Sequential mutations of a 92-residue helical minibinder modelled on the active-site face of thioredoxin

The most distinctive residue of this site is a tryptophan: a broad, flat, largely nonpolar side chain exposed next to the Cys-Pro-Pro-Cys motif through which thioredoxin carries out its redox chemistry. The target was thioredoxin, and the binder was a minibinder whose third and fourth helices are the ones followed here. Every structure and every binding effect described below was computed; none was measured in a laboratory.

Target sequence, thioredoxin: MTIRNINDTNYKEAIDAKGVTLVDFTAPWCPPCKALNPILDDLDQKYGKSVQIIKINVDDSPEVTSAYGIMSMPTVMLFKDSKPVEKFVGLRSKDFYEGLITNYIK

Starting binder sequence: DRAEASLEMIRRQIREAAESDAPFLDQVDRLERELRERGLLVPDLEESFRKFKEFLEANAGKSREYLRNRLVLFFKQVAVGVREILEERRRQ

Structure prediction before any mutation:
Amino acid sequence: MTIRNINDTNYKEAIDAKGVTLVDFTAPWCPPCKALNPILDDLDQKYGKSVQIIKINVDDSPEVTSAYGIMSMPTVMLFKDSKPVEKFVGLRSKDFYEGLITNYIK
Amino acid sequence: DRAEASLEMIRRQIREAAESDAPFLDQVDRLERELRERGLLVPDLEESFRKFKEFLEANAGKSREYLRNRLVLFFKQVAVGVREILEERRRQ
Repeated sequence: MTIRNINDTNYKEAIDAKGVTLVDFTAPWCPPCKALNPILDDLDQKYGKSVQIIKINVDDSPEVTSAYGIMSMPTVMLFKDSKPVEKFVGLRSKDFYEGLITNYIK
Repeated sequence: DRAEASLEMIRRQIREAAESDAPFLDQVDRLERELRERGLLVPDLEESFRKFKEFLEANAGKSREYLRNRLVLFFKQVAVGVREILEERRRQ
């Protein structure tokens, strides 16, 4: 499974999915966002059949960024069955995100 | 102390970024130089400065207010990165 890069033209379709979707709001110039990239790659490798992981570049996607009140990066949101259920500002550990994913895929 | 002085320098530059008429690239170059002089421009942070300069060039046609908001956001994210570097060094 490959992590999809999503923008304003297709985020509604991507988030309107049954199951669990983890959304990373990011930018290429964001220093703490770089540390999250390998964490998400590891999580996609392990859970990608059970969770959709997508990235949104805030420079390309003002509509979705504004709609969810994204004020800082990285911000990770979790959707369950098309509904936002979690929003976390700032970098967290791999174990934090893994626990979050496993809690919601059951 | 030296770590707090560095963070205060960044906070001052964030405030200036919100108000200054100086070219945005000059403001970016100044913050990068200040961090380099303090030994805080680690490779990952240096890459982030390069990426942001690329962003400014690619978006030169956007409004000044749009670019100012992005500059302020970038400087705030640099402050986050620098705080992490300083905290890691304190633990060592």

In the target numbering, the tryptophan is Trp29. Around it lie Pro28, Cys30, Pro31 and Pro32, the loop residues Met71, Ser72 and Met73, and Leu91 further out. This mostly nonpolar surface is edged by two opposite charges, Lys34 and Asp59. The starting binder was not placed on the target with confidence, so its contacts could not be read. Each design below was compared with the current lead, which at the outset was this starting binder.

The first design carried L73F, a mutation in helix 4 of the binder. It was predicted to bind more weakly than the starting binder, which remained the current lead. Neither Leu73 nor Phe73 could be assigned a dependable contact, because neither complex was placed with confidence. The contacts therefore give no reason for the result.

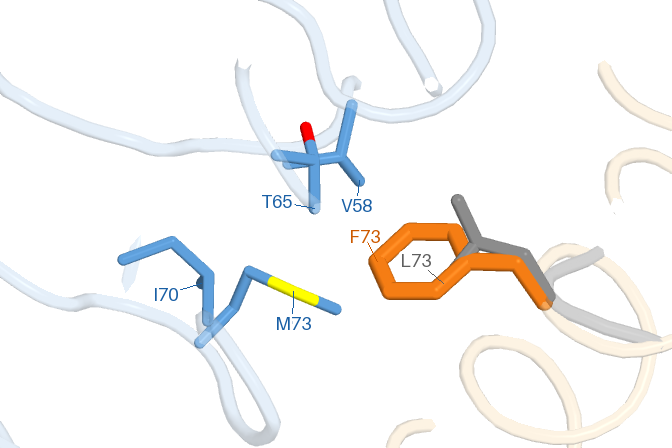
Close-up of the L73F mutation, with the old binder laid onto the new pose, the old side chain in gray, the new one in orange and the target's Val58, Thr65, Ile70 and Met73 in blue. The close-ups each come from a single predicted structure, whose polar contacts are dashed; the text follows the consensus of the predictions, so the two can differ.

The second design combined F52I and F55L, both in helix 3 of the binder. Weaker binding was predicted, and the pair was not carried forward. Both mutations exchanged an aromatic ring for a smaller aliphatic side chain. Losing the rings may have mattered on a site built around a tryptophan, but with no reliable pose before or after, this is only a suggestion, and the two effects cannot be separated.

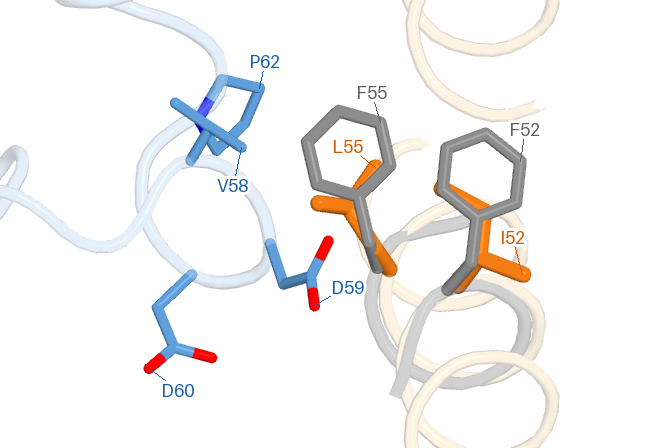
Close-up of the F55L and F52I mutations, with the old binder laid onto the new pose and the target's Val58, Asp59, Asp60 and Pro62 drawn.

The third design paired R70F with Q77R in helix 4, removing a positive charge at one position and adding one at another. The model again ranked it as the weaker binder, and the starting binder stayed in place. No contact could be read with confidence for either residue in either state, so the cause remains open and neither mutation can be singled out.

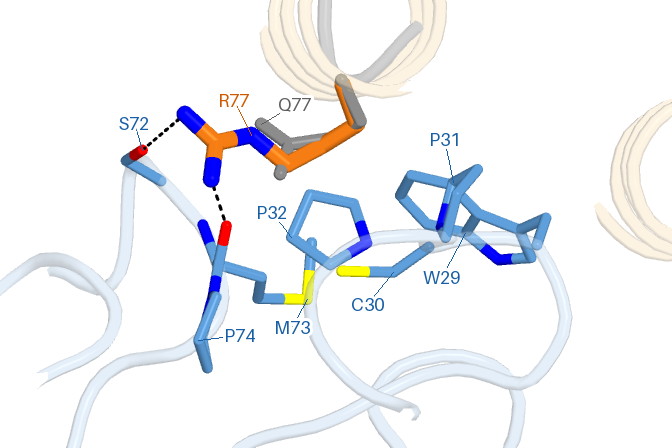
Close-up of the Q77R mutation, with the target's Trp29, Cys30, Pro31, Pro32, Ser72 and Met73 among the residues drawn.

The fourth design made one change, R70K. It was predicted to bind far more tightly and became the current lead. The binder now had a confident pose, in which Lys70 formed a salt bridge with the target's Asp59. Opposite charges suit each other here, but arginine is positively charged too, so charge alone does not explain why lysine was so strongly preferred.

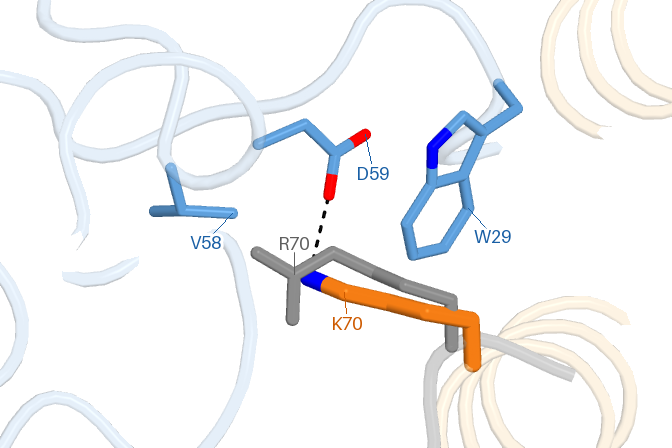
Close-up of the R70K mutation, with the target's Trp29, Val58 and Asp59 drawn.

The fifth design tested L73A on the new lead. The prediction was for far weaker binding, and Leu73 was retained. In the lead, Leu73 packed against Trp29 and Met73 of the target; Ala73 kept only a slight contact with Trp29. The likely reason is size, since alanine has too little nonpolar side chain to cover the same surface. A salt bridge that appeared between the binder's Glu47 and the target's Lys34 did not make up for the loss.

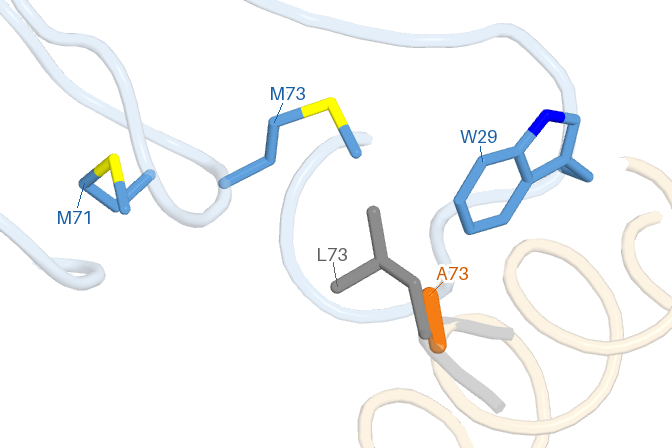
Close-up of the L73A mutation, with the target's Trp29, Met71 and Met73 drawn.

The sixth design carried V80R, further along helix 4. It was predicted to bind more weakly, leaving the lead unchanged. Val80 had packed against the target's Pro32. Arg80 reached more residues, touching Pro32, Ser72 and Met73, but only lightly. A plausible reading is that a long, charged side chain gains little from a nonpolar patch that a compact valine can cover.

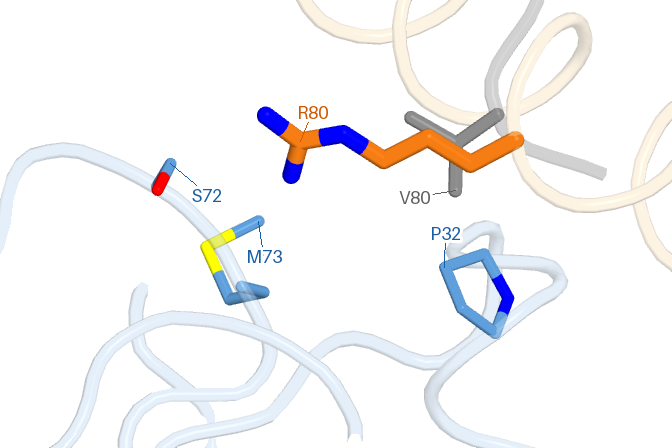
Close-up of the V80R mutation, with the target's Pro32, Ser72 and Met73 drawn.

The seventh design carried Q77H. It was predicted to bind far more weakly, and Gln77 stayed. In the lead, Gln77 packed against Pro32, while its side chain made a hydrogen bond to the backbone of the target's Met73. With His77, the model no longer settled on a confident pose. Histidine is polar as well, so loss of polarity is not the explanation; its different shape may have failed to reproduce both contacts.

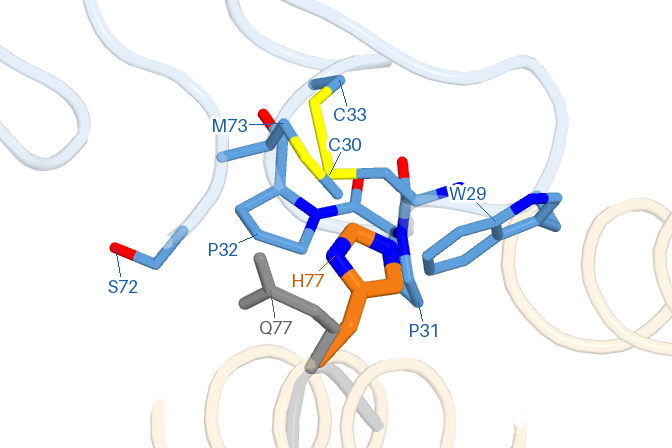
Close-up of the Q77H mutation, with the variant laid onto the earlier design's pose and the target's Trp29, Cys30, Pro31, Pro32, Cys33, Ser72 and Met73 drawn.

The eighth design carried F74Q, also in helix 4. Far weaker binding was predicted, so the lead kept Phe74. That phenylalanine had packed against Trp29, and with Gln74 the confident pose was lost. Replacing an aromatic, nonpolar ring with a polar side chain probably removed a favorable partner for the tryptophan.

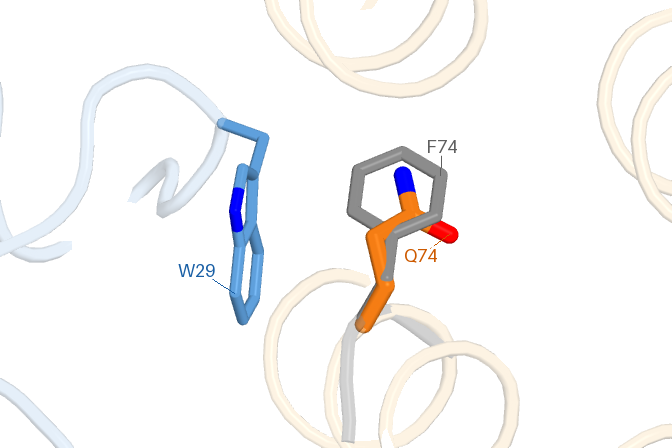
Close-up of the F74Q mutation, with the target's Trp29 drawn.

The ninth design combined F55R in helix 3 with L73V in helix 4. Its predicted binding was far weaker than that of the lead, and neither mutation was kept. Phe55 had packed against Trp29 and Asp59, and Leu73 against Trp29 and Met73; no confident pose remained once both were changed. The pair reduced the nonpolar surface offered to Trp29, which may account for the drop, though the share owed to each mutation is unknown.

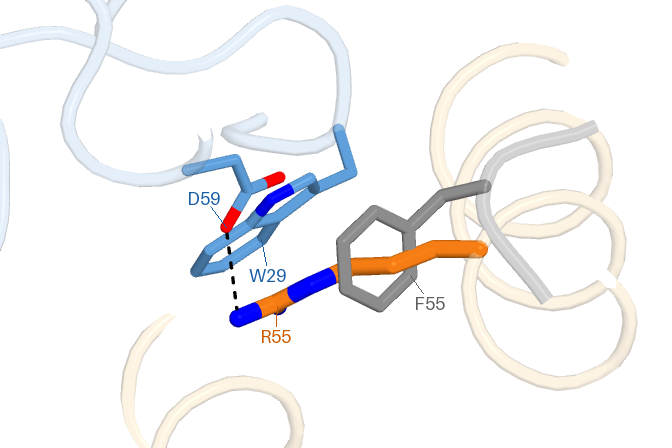
Close-up of the F55R mutation, with the target's Trp29 and Asp59 drawn.

The tenth design carried V78F in helix 4. The model expected it to bind far more weakly, and Val78 was retained. Val78 had made only slight contact with the target's Pro31, yet the phenylalanine variant had no confident pose. The bulkier ring may not have been accommodated at this position, although the contacts do not show this directly.

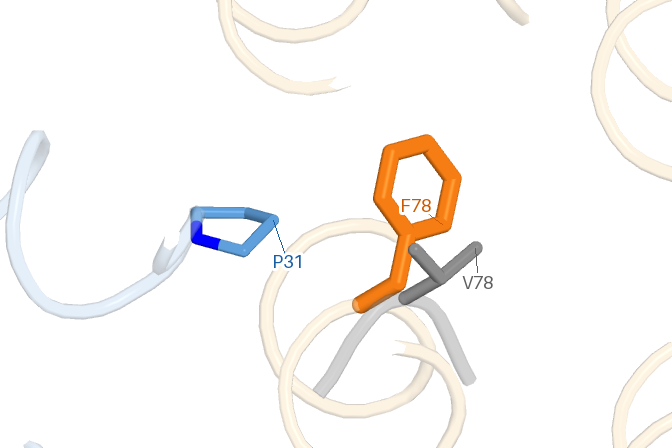
Close-up of the V78F mutation, with the target's Pro31 drawn.

The eleventh design carried F52N in helix 3. It, too, was predicted to bind far more weakly than the current lead, which did not change. Phe52 had packed against Trp29; with Asn52 there was no longer a confident pose. As at position 74, the probable cause is the exchange of a nonpolar ring for a small polar group facing the tryptophan.

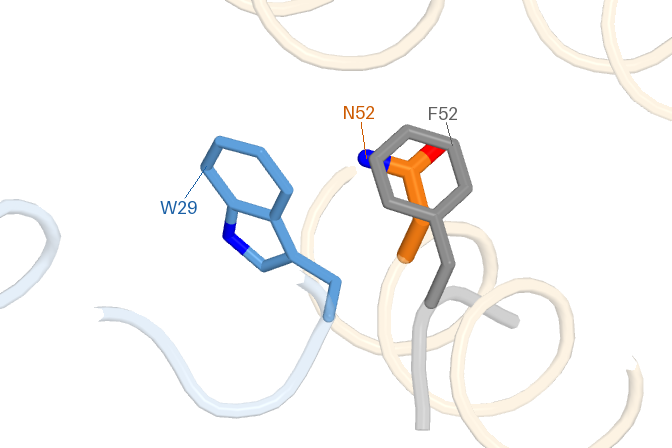
Close-up of the F52N mutation, with the target's Trp29 drawn.

The twelfth design carried K70S. Binding was predicted to be far weaker, and Lys70 remained in the lead. The salt bridge between Lys70 and the target's Asp59 had no counterpart in the variant, whose pose was not confident. Serine carries no charge, so it could not pair with Asp59 in the same way, which is the simplest explanation.

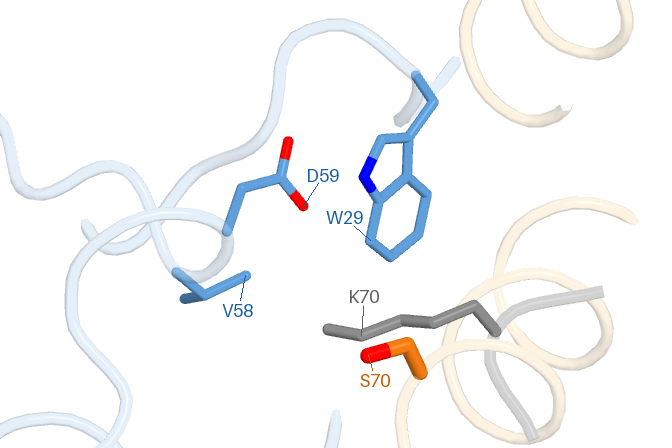
Close-up of the K70S mutation, with the target's Trp29, Val58 and Asp59 drawn.

The thirteenth design combined L45Q and E47V in helix 3. The pair was predicted to bind far more weakly and was not adopted. Leu45 had packed against Pro31, and Glu47 had lightly touched Lys34; afterwards neither position had a contact that could be trusted. One mutation put a polar group against a proline and the other took a negative charge away from a lysine. Either could have contributed, and this design does not tell them apart.

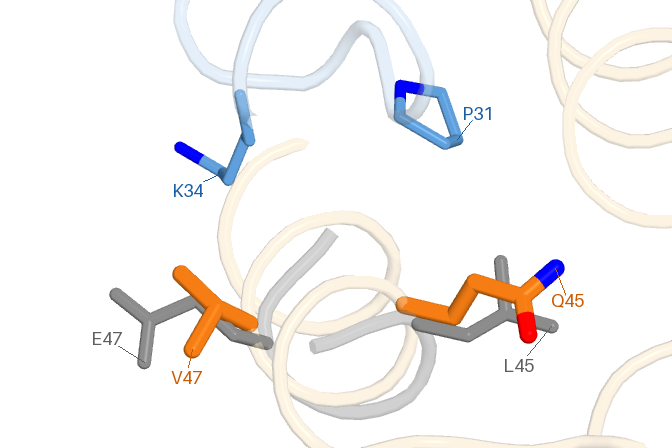
Close-up of the L45Q and E47V mutations, with the target's Pro31 and Lys34 drawn.

The fourteenth design carried E84L, towards the end of helix 4. It was predicted to bind more tightly than the lead and replaced it. Glu84 had made no steady contact with the target, whereas Leu84 packed against Pro32. The gain probably reflects a nonpolar side chain meeting a nonpolar one where a charge had found no partner.

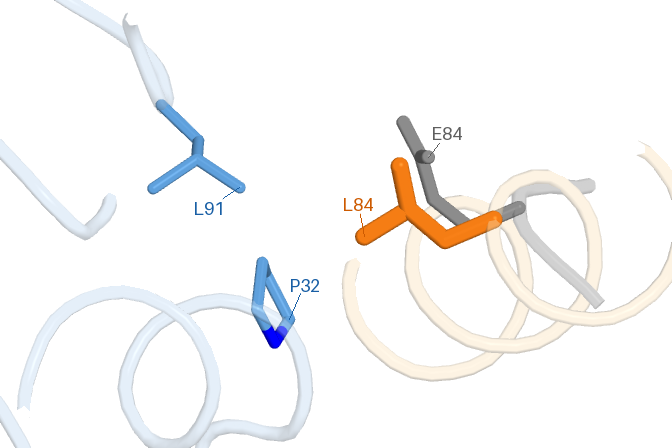
Close-up of the E84L mutation, with the target's Pro32 and Leu91 drawn.

The fifteenth design added E47D in helix 3 and Q77L in helix 4. It was predicted to bind far more tightly, and both mutations entered the new lead. Asp47 kept the packing and the salt bridge that Glu47 had made with Lys34. Leu77 gave up the hydrogen bond of Gln77 to the backbone of Met73 but packed against Cys30, Pro32 and Met73. Elsewhere, Leu84 now also packed against Leu91, while the binder's Lys51 came close to Lys34, a pairing of like charges. The wider nonpolar contact of Leu77 is a reasonable explanation, but the two mutations were never separated.

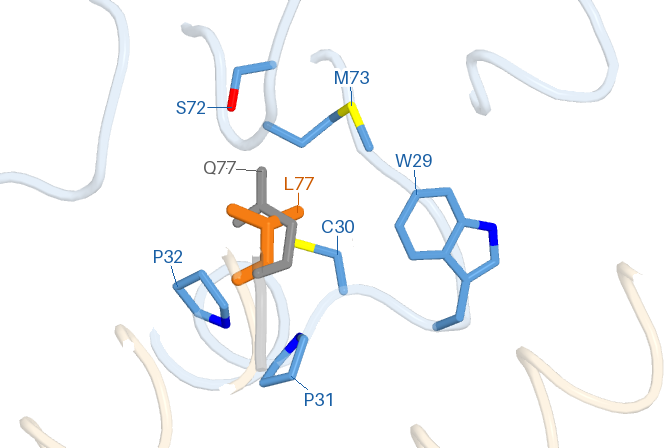
Close-up of the Q77L mutation, with the target's Trp29, Cys30, Pro31, Pro32, Ser72 and Met73 drawn.

The sixteenth design returned to L73F, this time on a lead with a confident pose. Weaker binding was predicted, and Leu73 was kept. Leu73 and Phe73 packed against the same target residues, Trp29, Ser72 and Met73, and Leu77 even gained contact with Trp29. The listed contacts therefore do not explain the preference for leucine.

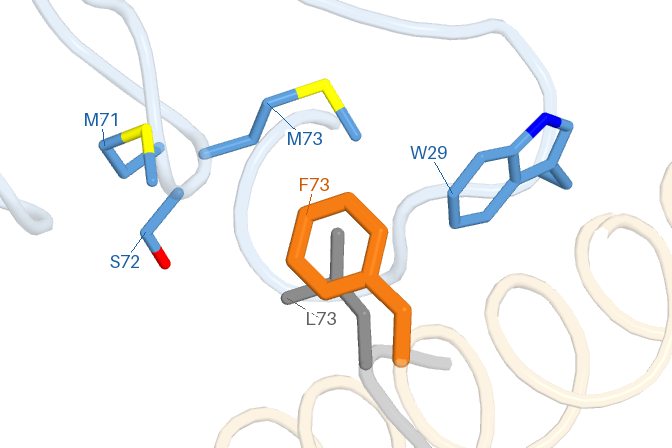
Close-up of the L73F mutation in the later lead, with the target's Trp29, Met71, Ser72 and Met73 drawn.

The seventeenth design carried K51E in helix 3. Its predicted binding was about the same as that of the lead, which was left as it was. Both Lys51 and Glu51 packed against Pro28 and Trp29. Glu51 replaced the like-charge approach to Lys34 with a salt bridge, but Asp47 lost its own salt bridge with that lysine. One attraction seems to have been traded for another, which would fit the lack of a clear change.

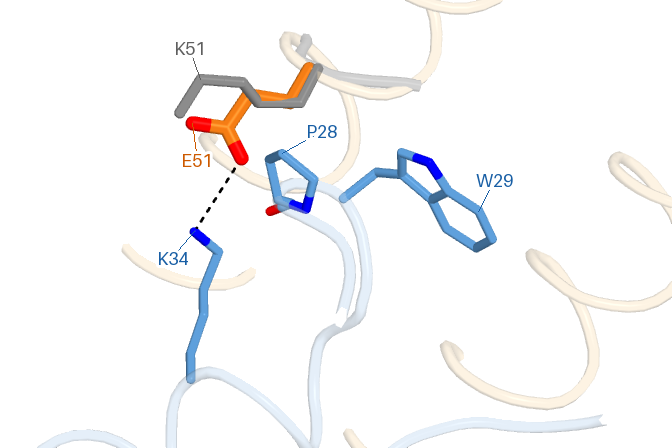
Close-up of the K51E mutation, with the target's Pro28, Trp29 and Lys34 drawn.

The best design overall was the lead set by the fifteenth design, which differs from the starting binder by R70K, E84L, E47D and Q77L. It was predicted to bind far more tightly than the starting binder, with a confident interface.

Final binder sequence: DRAEASLEMIRRQIREAAESDAPFLDQVDRLERELRERGLLVPDLEDSFRKFKEFLEANAGKSREYLRNKLVLFFKLVAVGVRLILEERRRQ

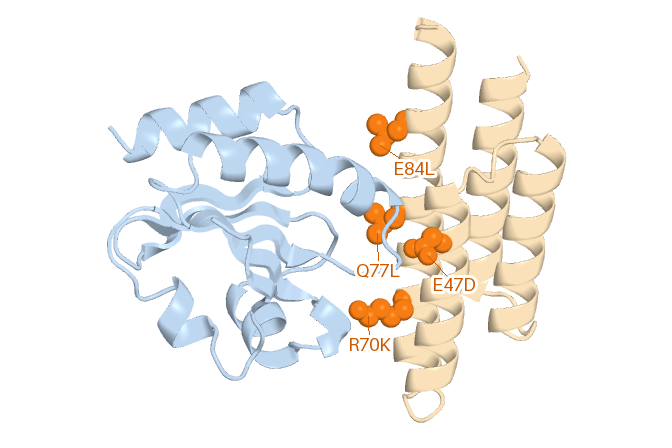
The whole final complex, with the target in pale blue, the binder in pale orange and the side chains that differ from the start shown as orange spheres.

The predictions favor a binder that surrounds Trp29 with nonpolar side chains. In the final design, Phe52, Phe55, Phe74 and Leu73 all packed against it, joined by Ser48 and Lys51. Phenylalanine is best supported at 52 and 74, where a polar replacement alone cost the confident pose; position 55 was changed only alongside others, so its own weight is less certain. At 73, leucine was preferred to both alanine and phenylalanine, so neither too little bulk nor an added ring is advised.

Along the proline and methionine surface, the predictions favor aliphatic side chains: Leu45 on Pro31, Leu77 on Cys30, Pro32 and Met73, Val80 on Pro32, and Leu84 on Pro32 and Leu91. The evidence is direct for valine over arginine at 80 and leucine over glutamate at 84, but shared with a second mutation at 45 and 77. Histidine at 77 and phenylalanine at 78 are best avoided.

At the charged edges, lysine at 70 is favored to meet Asp59; serine lost that partner, and arginine was not an equal substitute. An acidic residue at 47 suits Lys34, though its separate contribution was not isolated. Position 51 tolerated either charge in the predictions, so an acid there appears to be an alternative way to reach Lys34 rather than an added benefit.